The binder, an antibody Fv, covered a surface of an RNA-binding protein made up of an N-terminal strand, helical segments and neighboring loops. Every effect reported here rests on a computer model's assessment of the interface, so structures and outcomes alike were predicted, not measured.

Target sequence: MRDVPIRDEVIRLGQLLKYSGLVDSGTEAKHVLTEGLVQVNGEPESRRGRQLRAGDVVALKGDDEPVRITPCPT

Starting design: VH: QVQLVQSGAEVKKPGASVKVSCKASGYSFINSIIHWVRQAPGQGLEWMGYIFVWKDTAKYNEKFRGKATMTSDTSASTAYMELSSLRSDDTAVYYCARESQKYSGLHYWGQGTTVTVSS VL: DIVMTQSPSTLSASVGDRVTITCKASQDVDDYLAWYQQKPGKAPKLLISDATSLVSGVPSRFSGSGSGTEFTLTISSLQPDDFATYFCQQYYSVPYTFGQGTKLEIK

Co-folded model of the target and the binder:
């Protein structure tokens, strides 16, 4: 599991996928969301606009390196 | 306070190599994707590729395959791009850039590094 | 590669004018499109993300619209600081590509 700190209170799922590097492009982000490959806290999520906060865990189905959102140390 | 600071201008002869650095500050470097963009004199912007810092893995625009090598040094919070076998048409300003948390476009840019290749 | 074509290549306008710059993609890029402003000797500045989202600190006279293959950047009332070159960029598919640029000049 890789920790990804965020500075704001929330980050949208579509942006997190690119920001964290779980995907490398818009077409990859669209593909994983529409094919049901994205999990948030162990549950499928297809909404690119889903708001995520510190403590949320995002994973791609079949990927062994999930991402946990953390607060940014100040 | 997020900053990307690039190395200074370089003048090189054809056939030489140059390594441009891009030092990051103000956020976690290990979780970064650093893009490289060039701009030839009087020309538009051209995306060269990016590097996933935590994987130490780059993806290149095919045009620059074999020309550019993108690396990083996490202990120095610095990304590098090396250009090999320089030619006069490699003369350009080279930028590093990255996305922000909120915006998918390239929000943070280095100041640019001018590389001049002249015989 | 996805080709991004901007029009016009050069635009002459006066302070106070409403200006529109168009960007066409050679294939559907959804809303994965950004707009940048660049002044001579400076790095590009991100104006619009995801086709329509205004970046914090960018004046509200800037707006973006469109999706799919056709996008516009609008400046509702041109100011002296807005004379620059503008680029669109897609990040839907690697390689990412920029439009050729639109130079906005004082009339």
């Amino acid at each position: 599991m890789r920790d990804v700190p965020i500075r704001d209170e929330v980050i949208r799922l579509g942006q997190l996928l690119k920001y964290s590097g779980l995907v490398d492009s818009g077409t990859e982000a669209k593909h994983v969301l529409t094919e049901g490959l994205v999990q948030v806290n162990g549950e499928p999520e297809s909404r690119r606009g889903r708001q995520l906060r510190a403590g949320d865990v995002v994973a791609l189905k079949g990927d062994d390196e999930p991402v946990r959102i953390t607060p940014c140390p100040t | 306070q997020v900053q990307l600071v690039q190395s200074g201008a370089e003048v090189k002869k054809p056939g030489a190599s140059v390594k441009v650095s891009c030092k990051a500050s103000g956020y976690s470097f290990i979780n970064s994707i650093i893009h490289w963009v060039r701009q030839a004199p009087g020309q538009g912007l051209e995306w060269m590729g990016y590097i996933f810092v935590w994987k130490d893995t780059a993806k290149y625009n095919e045009k620059f395959r074999g020309k550019a090598t993108m690396t990083s040094d996490t202990s120095a919070s610095t990304a590098y791009m090396e250009l090999s076998s320089l030619r006069s048409d490699d003369t350009a300003v080279y930028y590093c850039a990255r996305e922000s948390q909120k915006y998918s476009g390239l929000h943070y840019w280095g100041q640019g590094t001018t590389v001049t290749v002249s015989s | 590669d996805i080709v991004m074509t901007q029009s016009p290549s050069t635009l002459s306008a006066s302070v106070g004018d409403r200006v529109t710059i168009t960007c066409k993609a050679s294939q559907d890029v959804d809303d994965y499109l950004a707009w940048y402003q660049q002044k001579p000797g400076k790095a590009p500045k991100l104006l619009i993300s995801d086709a329509t989202s205004l970046v914090s600190g960018v004046p509200s006279r800037f707006s973006g619209s469109g999706s799919g293959t056709e996008f516009t950047l609008t400046i509702s009332s041109l100011q002296p600081d807005d004379f620059a070159t503008y680029f669109c960029q897609q990040y839907y598919s690697v390689p990412y590509t920029f439009g050729q640029g639109t130079k906005l000049e004082i009339k």

Numbering is sequential along each chain and follows no antibody scheme. Binder residues are labelled heavy or light, and all others belong to the target. Each design was made from and compared with the current lead, initially the starting design.

## Design 1

The substitution was Y to L at light position 92, where tyrosine lay against target G26 and T27 and formed backbone hydrogen bonds with both. Predicted binding was reduced. No reliable pose was obtained, but leucine may cover this surface less well than a flat ring.

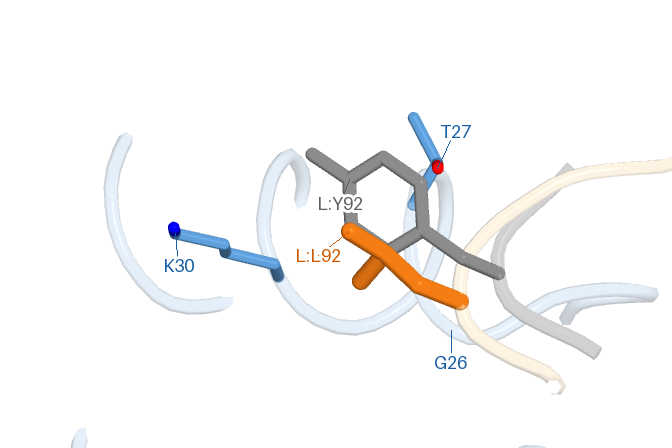
Y to L at light position 92 near target G26, T27 and K30, with the old side chain gray, the new one orange and target residues blue. Here and below, any dashes link polar atoms that lie close in one sampled model; the text goes by what most predictions agree on, which may be fewer bonds.

## Design 2

Q to R at heavy position 101 was paired with Y to N at light position 92, beside target G26 and T27. The glutamine nestled among target I6, D8, I11 and Y19 and hydrogen-bonded to the backbone of R7, D8 and V10. The pair was computed to be strongly unfavorable. The pose was uncertain and neither substitution was isolated, although arginine may fit poorly where an amide both donated and accepted hydrogen bonds.

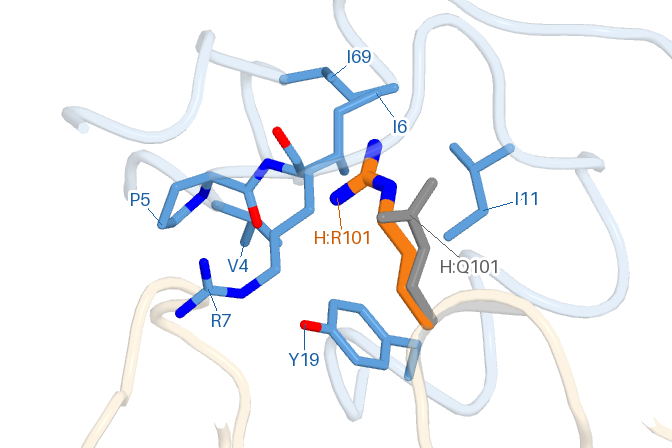
Q to R at heavy position 101, overlaid on the earlier pose near target I6, R7, I11 and Y19.

## Design 3

D to Y at light position 31 replaced an aspartate that formed a salt bridge with target R48. This was a far poorer predicted binder. Its contacts could not be assigned, but loss of the charge pair is a likely cause.

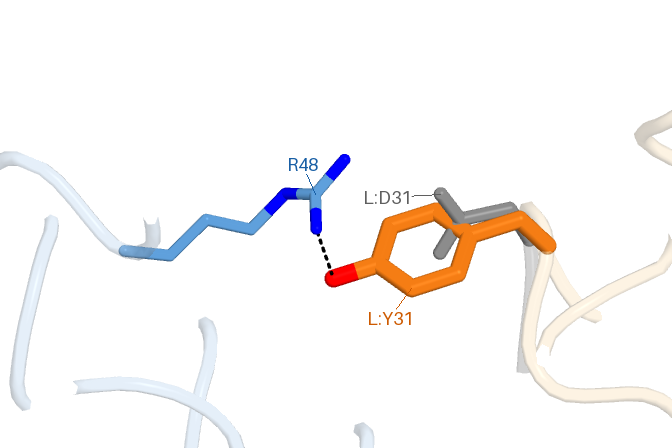
D to Y at light position 31, with target R48.

## Design 4

G to R at heavy position 26 accompanied N to W at heavy position 31. The glycine backbone hydrogen-bonded to target R7, and the asparagine to target R2 and the D3 backbone. The design came out far behind in the prediction. No dependable pose emerged, and either bulky replacement might have crowded the target's N-terminal segment.

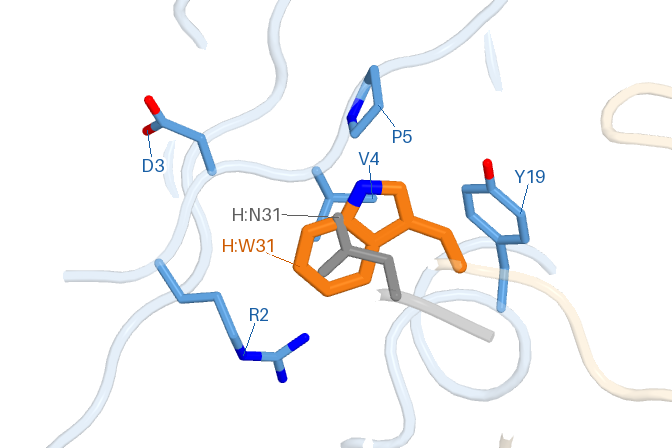
N to W at heavy position 31, with target R2 through P5 and Y19.

## Design 5

S to T at heavy position 104 altered a serine that hydrogen-bonded to target Q15 through both backbone and side chain. It was predicted to be deleterious. The geometry remained unclear, but because threonine retains a hydroxyl, its extra methyl group may have been hard to accommodate.

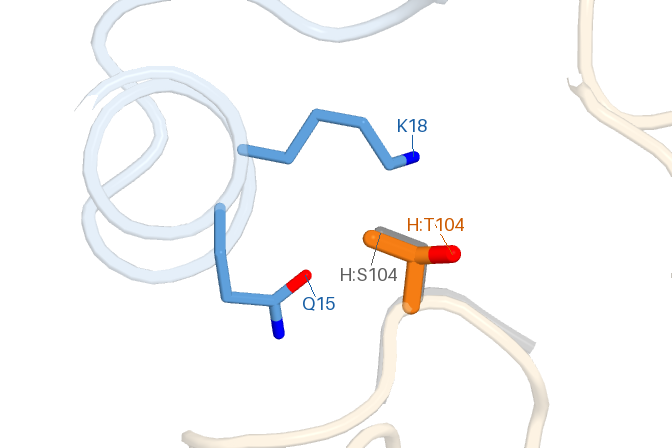
S to T at heavy position 104, with target Q15 and K18.

## Design 6

E to P at heavy position 99 replaced the salt-bridge partner of target K18. Predicted binding was greatly reduced, and the complex could not be modelled reliably. Besides removing the charge, proline restricts the backbone and may have distorted CDR-H3.

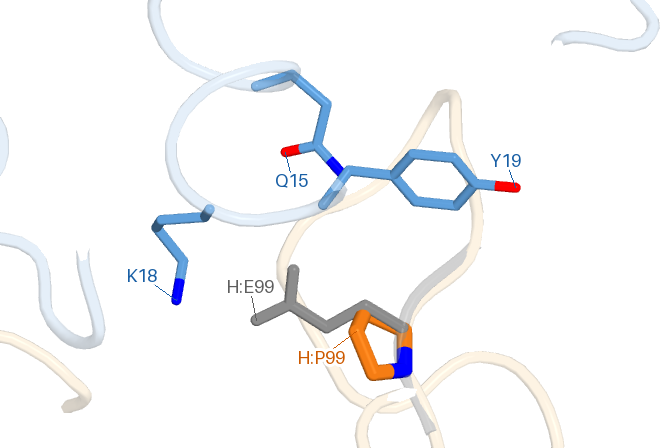
E to P at heavy position 99, overlaid on the earlier pose near target Q15, K18 and Y19.

## Design 7

Q to A at heavy position 101 was combined with Y to L at light position 92. The original residues met the target loop around D8 and target G26 and T27, respectively. The combination was predicted to be strongly deleterious, with no trustworthy pose. The loss exceeded that for leucine alone in design 1, suggesting that truncating the glutamine carried its own cost.

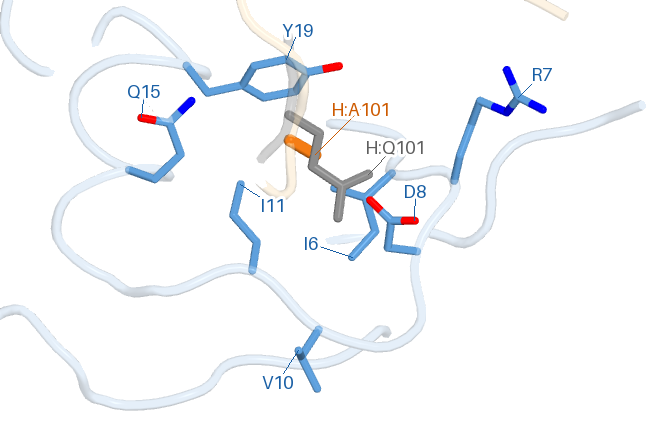
Q to A at heavy position 101, with target I6, D8, I11 and Y19.

## Design 8

E to I at heavy position 99 came with Y to F at light position 96. The glutamate paired with target K18, while the tyrosine hydrogen-bonded to that lysine and the target D24 backbone. This was a far better predicted binder and became the current lead, carrying both substitutions forward.

Isoleucine rested against target K18 and Y19, and phenylalanine against target S25. Heavy S28 and S104 gained packing with target P5 and K18, respectively, while heavy K59 lost its packing with target D24. Nonpolar contact with the lysine's hydrocarbon stem and the neighboring ring may have suited this patch better than polar groups that are costly to bury. Neither substitution can be credited alone.

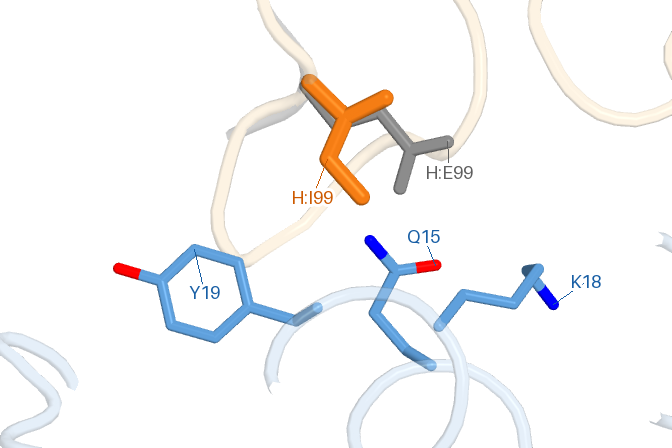
E to I at heavy position 99, with target Q15, K18 and Y19.

## Design 9

N to L at heavy position 31 replaced an asparagine that hydrogen-bonded to target R2 and the D3 backbone and touched V4. It was computed to be highly unfavorable. Leucine lay against target R2, D3 and P5 without those bonds. Heavy S28 lost its packing with target P5 and heavy Y50 its bond to the D24 backbone, though light Y32 gained a hydrogen bond to R48. Packing apparently could not replace polar recognition of the strand.

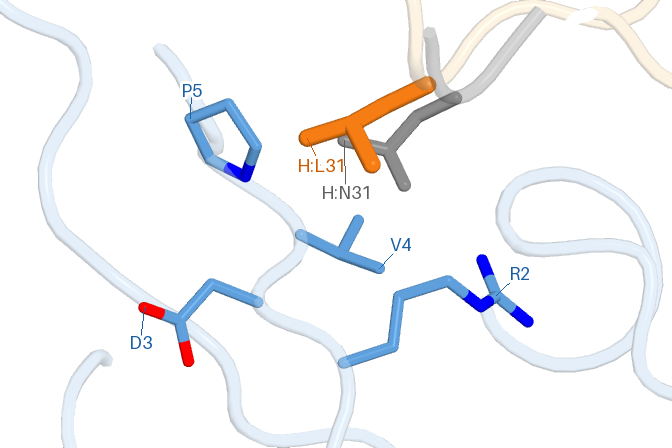
N to L at heavy position 31, with target R2 through P5.

## Design 10

N to R at heavy position 31, facing target R2 through V4, was joined by Y to F at heavy position 103, whose backbone hydrogen-bonded to target Q15. Predicted binding was sharply reduced, and the pose was unresolved. Arginine may have been repelled by target R2, but the phenylalanine could also have contributed.

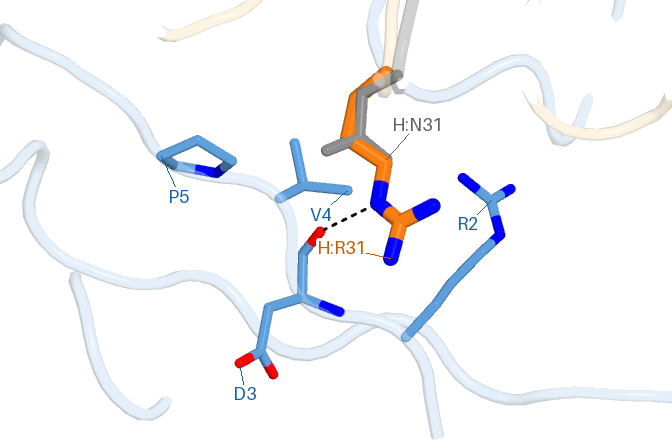
N to R at heavy position 31, with target R2 through P5.

## Design 11

This design contained G to D at heavy position 26 and Y to D at light position 92. The glycine had contacted target R7, and the tyrosine target G26 and T27. The pair was predicted to be neutral and was not retained.

Heavy D26 made no persistent contact. Light D92 kept the backbone bonds and added hydrogen bonds to target S25 and T27. Heavy Y27 replaced heavy S28 against target P5 and also reached C72 and P73. Gains and losses may have cancelled.

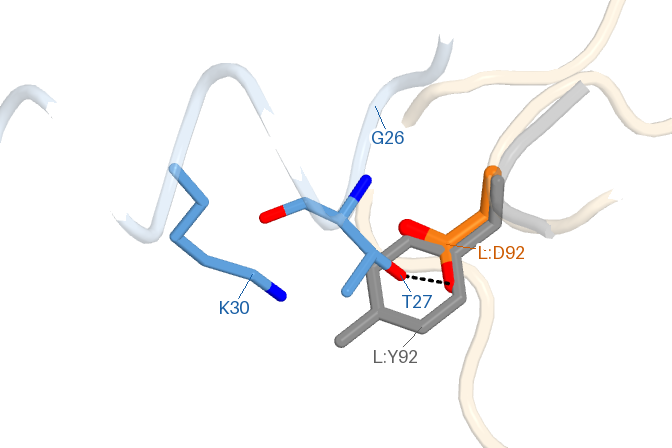
Y to D at light position 92, with target G26, T27 and K30.

## Design 12

R to F at heavy position 98 replaced an arginine that only grazed target Y19. Predicted binding was essentially unchanged, and the current lead stood. Phenylalanine found no stable partner on the target, consistent with a peripheral role for this position.

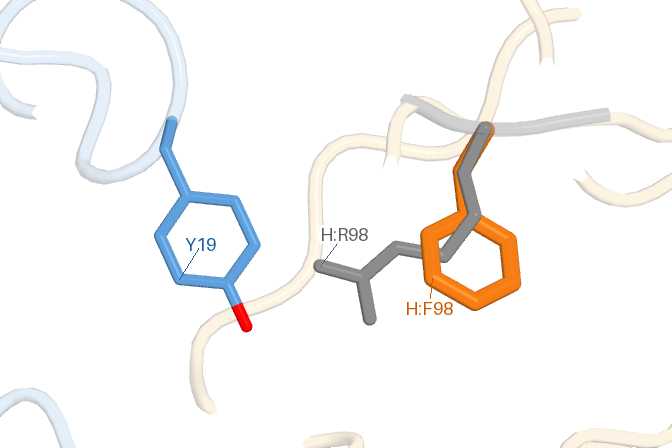
R to F at heavy position 98, with target Y19.

## Design 13

Q to A at heavy position 101 and Y to L at light position 92 were now applied to the current lead. Glutamine still engaged the target loop around D8, and tyrosine target G26 and T27. The design came out behind in the prediction. Alanine touched only target Y19, while leucine kept the backbone bonds but lost packing with target T27. As in design 7, losing the glutamine's network probably contributed.

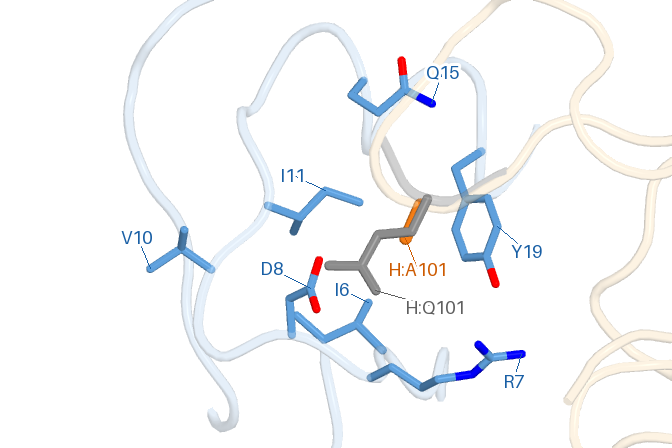
Q to A at heavy position 101, with target I6, D8, I11 and Y19.

## Design 14

Y to Q at light position 32 replaced a ring lying against target G26. It was predicted to be beneficial, and this design became the current lead. Glutamine preserved that contact and hydrogen-bonded to target K18. Light Y92 gained a backbone bond to target S25, while heavy Q101 lost its backbone bond to Q15. The amide may have helped by giving the lysine a neutral polar partner.

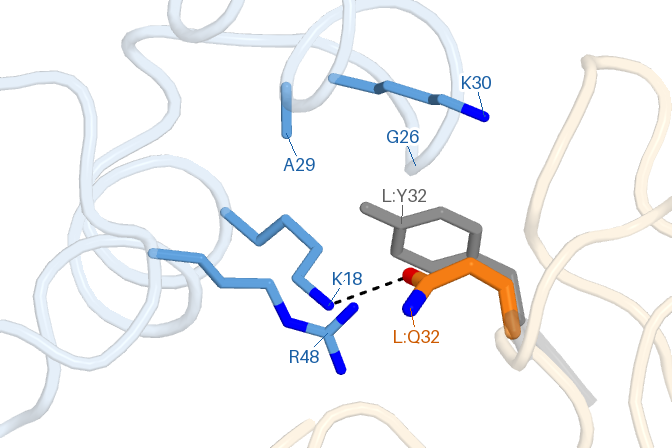
Y to Q at light position 32, with target K18, G26 and R48.

## Design 15

V to L at light position 94 enlarged a residue in marginal contact with target D24 and S25. Predicted binding was improved, and the substitution was carried forward. Leucine likewise only brushed those residues, so its own contacts did not explain the gain. Heavy K59 regained packing with target D24, possibly reflecting a small shift in fit.

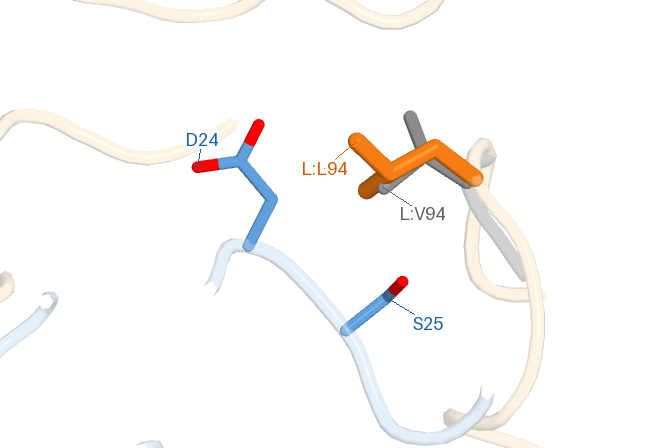
V to L at light position 94, with target D24 and S25.

## Design 16

D to Y at light position 50 replaced another aspartate salt-bridged to target R48. It was computed to be strongly unfavorable and was not kept. No reliable structure resulted, but together with design 3 it suggested that this arginine prefers acidic neighbors to bulky aromatic ones.

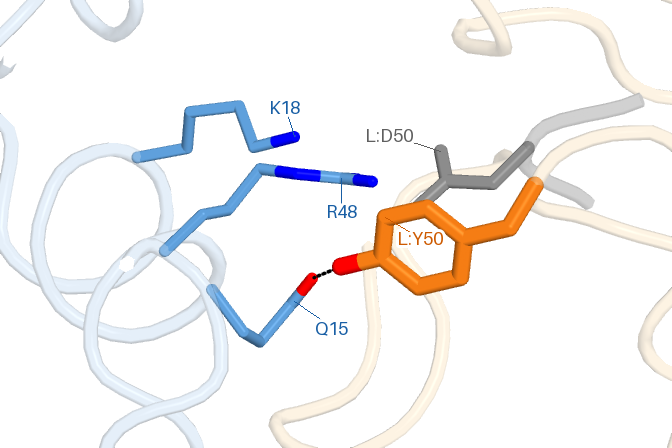
D to Y at light position 50, with target Q15, K18 and R48.

## Highest-ranked design and target preferences

Design 15 ranked highest and was a far better predicted binder than the start. It differed by heavy I99 and light Q32, L94 and F96.

Final sequence: VH: QVQLVQSGAEVKKPGASVKVSCKASGYSFINSIIHWVRQAPGQGLEWMGYIFVWKDTAKYNEKFRGKATMTSDTSASTAYMELSSLRSDDTAVYYCARISQKYSGLHYWGQGTTVTVSS VL: DIVMTQSPSTLSASVGDRVTITCKASQDVDDQLAWYQQKPGKAPKLLISDATSLVSGVPSRFSGSGSGTEFTLTISSLQPDDFATYFCQQYYSLPFTFGQGTKLEIK

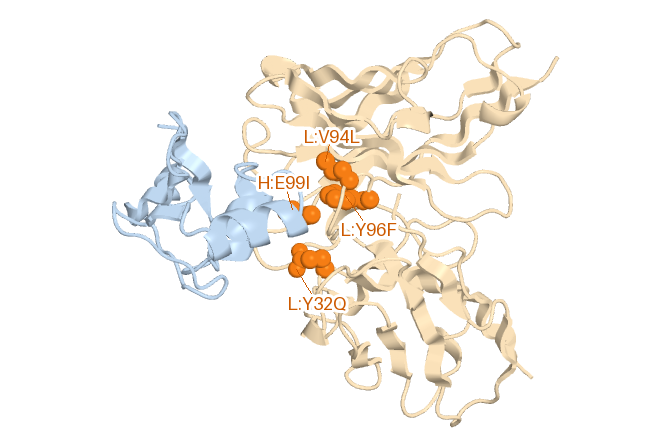
The whole final complex, with the target pale blue, the binder pale orange and side chains that differ from the start as orange spheres.

The predictions favored compact polar residues where the target offered hydrogen bonds: heavy N31 along the strand at target R2 and D3, heavy Q101 in the R7 to I11 loop, and heavy S104 beside Q15. Around target K18, Y19 and S25, they favored nonpolar heavy I99 and light F96 as a pair, with light Q32 supplying an amide to the lysine. Target R48 was best served by acidic light D31 and D50. At target G26 and T27, light Y91 and Y92 provided backbone bonds, and tyrosine was preferred to leucine at light position 92, although aspartate was tolerated in one pairing. Leucine was preferred to valine at light position 94. Heavy Y50 and K59 at target D24, and heavy W54 at R2, S20 and G21, completed the modelled interface but were never varied.

The predictions disfavored replacing either aspartate near target R48 with tyrosine, proline at heavy position 99, threonine at heavy position 104, and every design that gave up the amide at heavy position 31 or 101.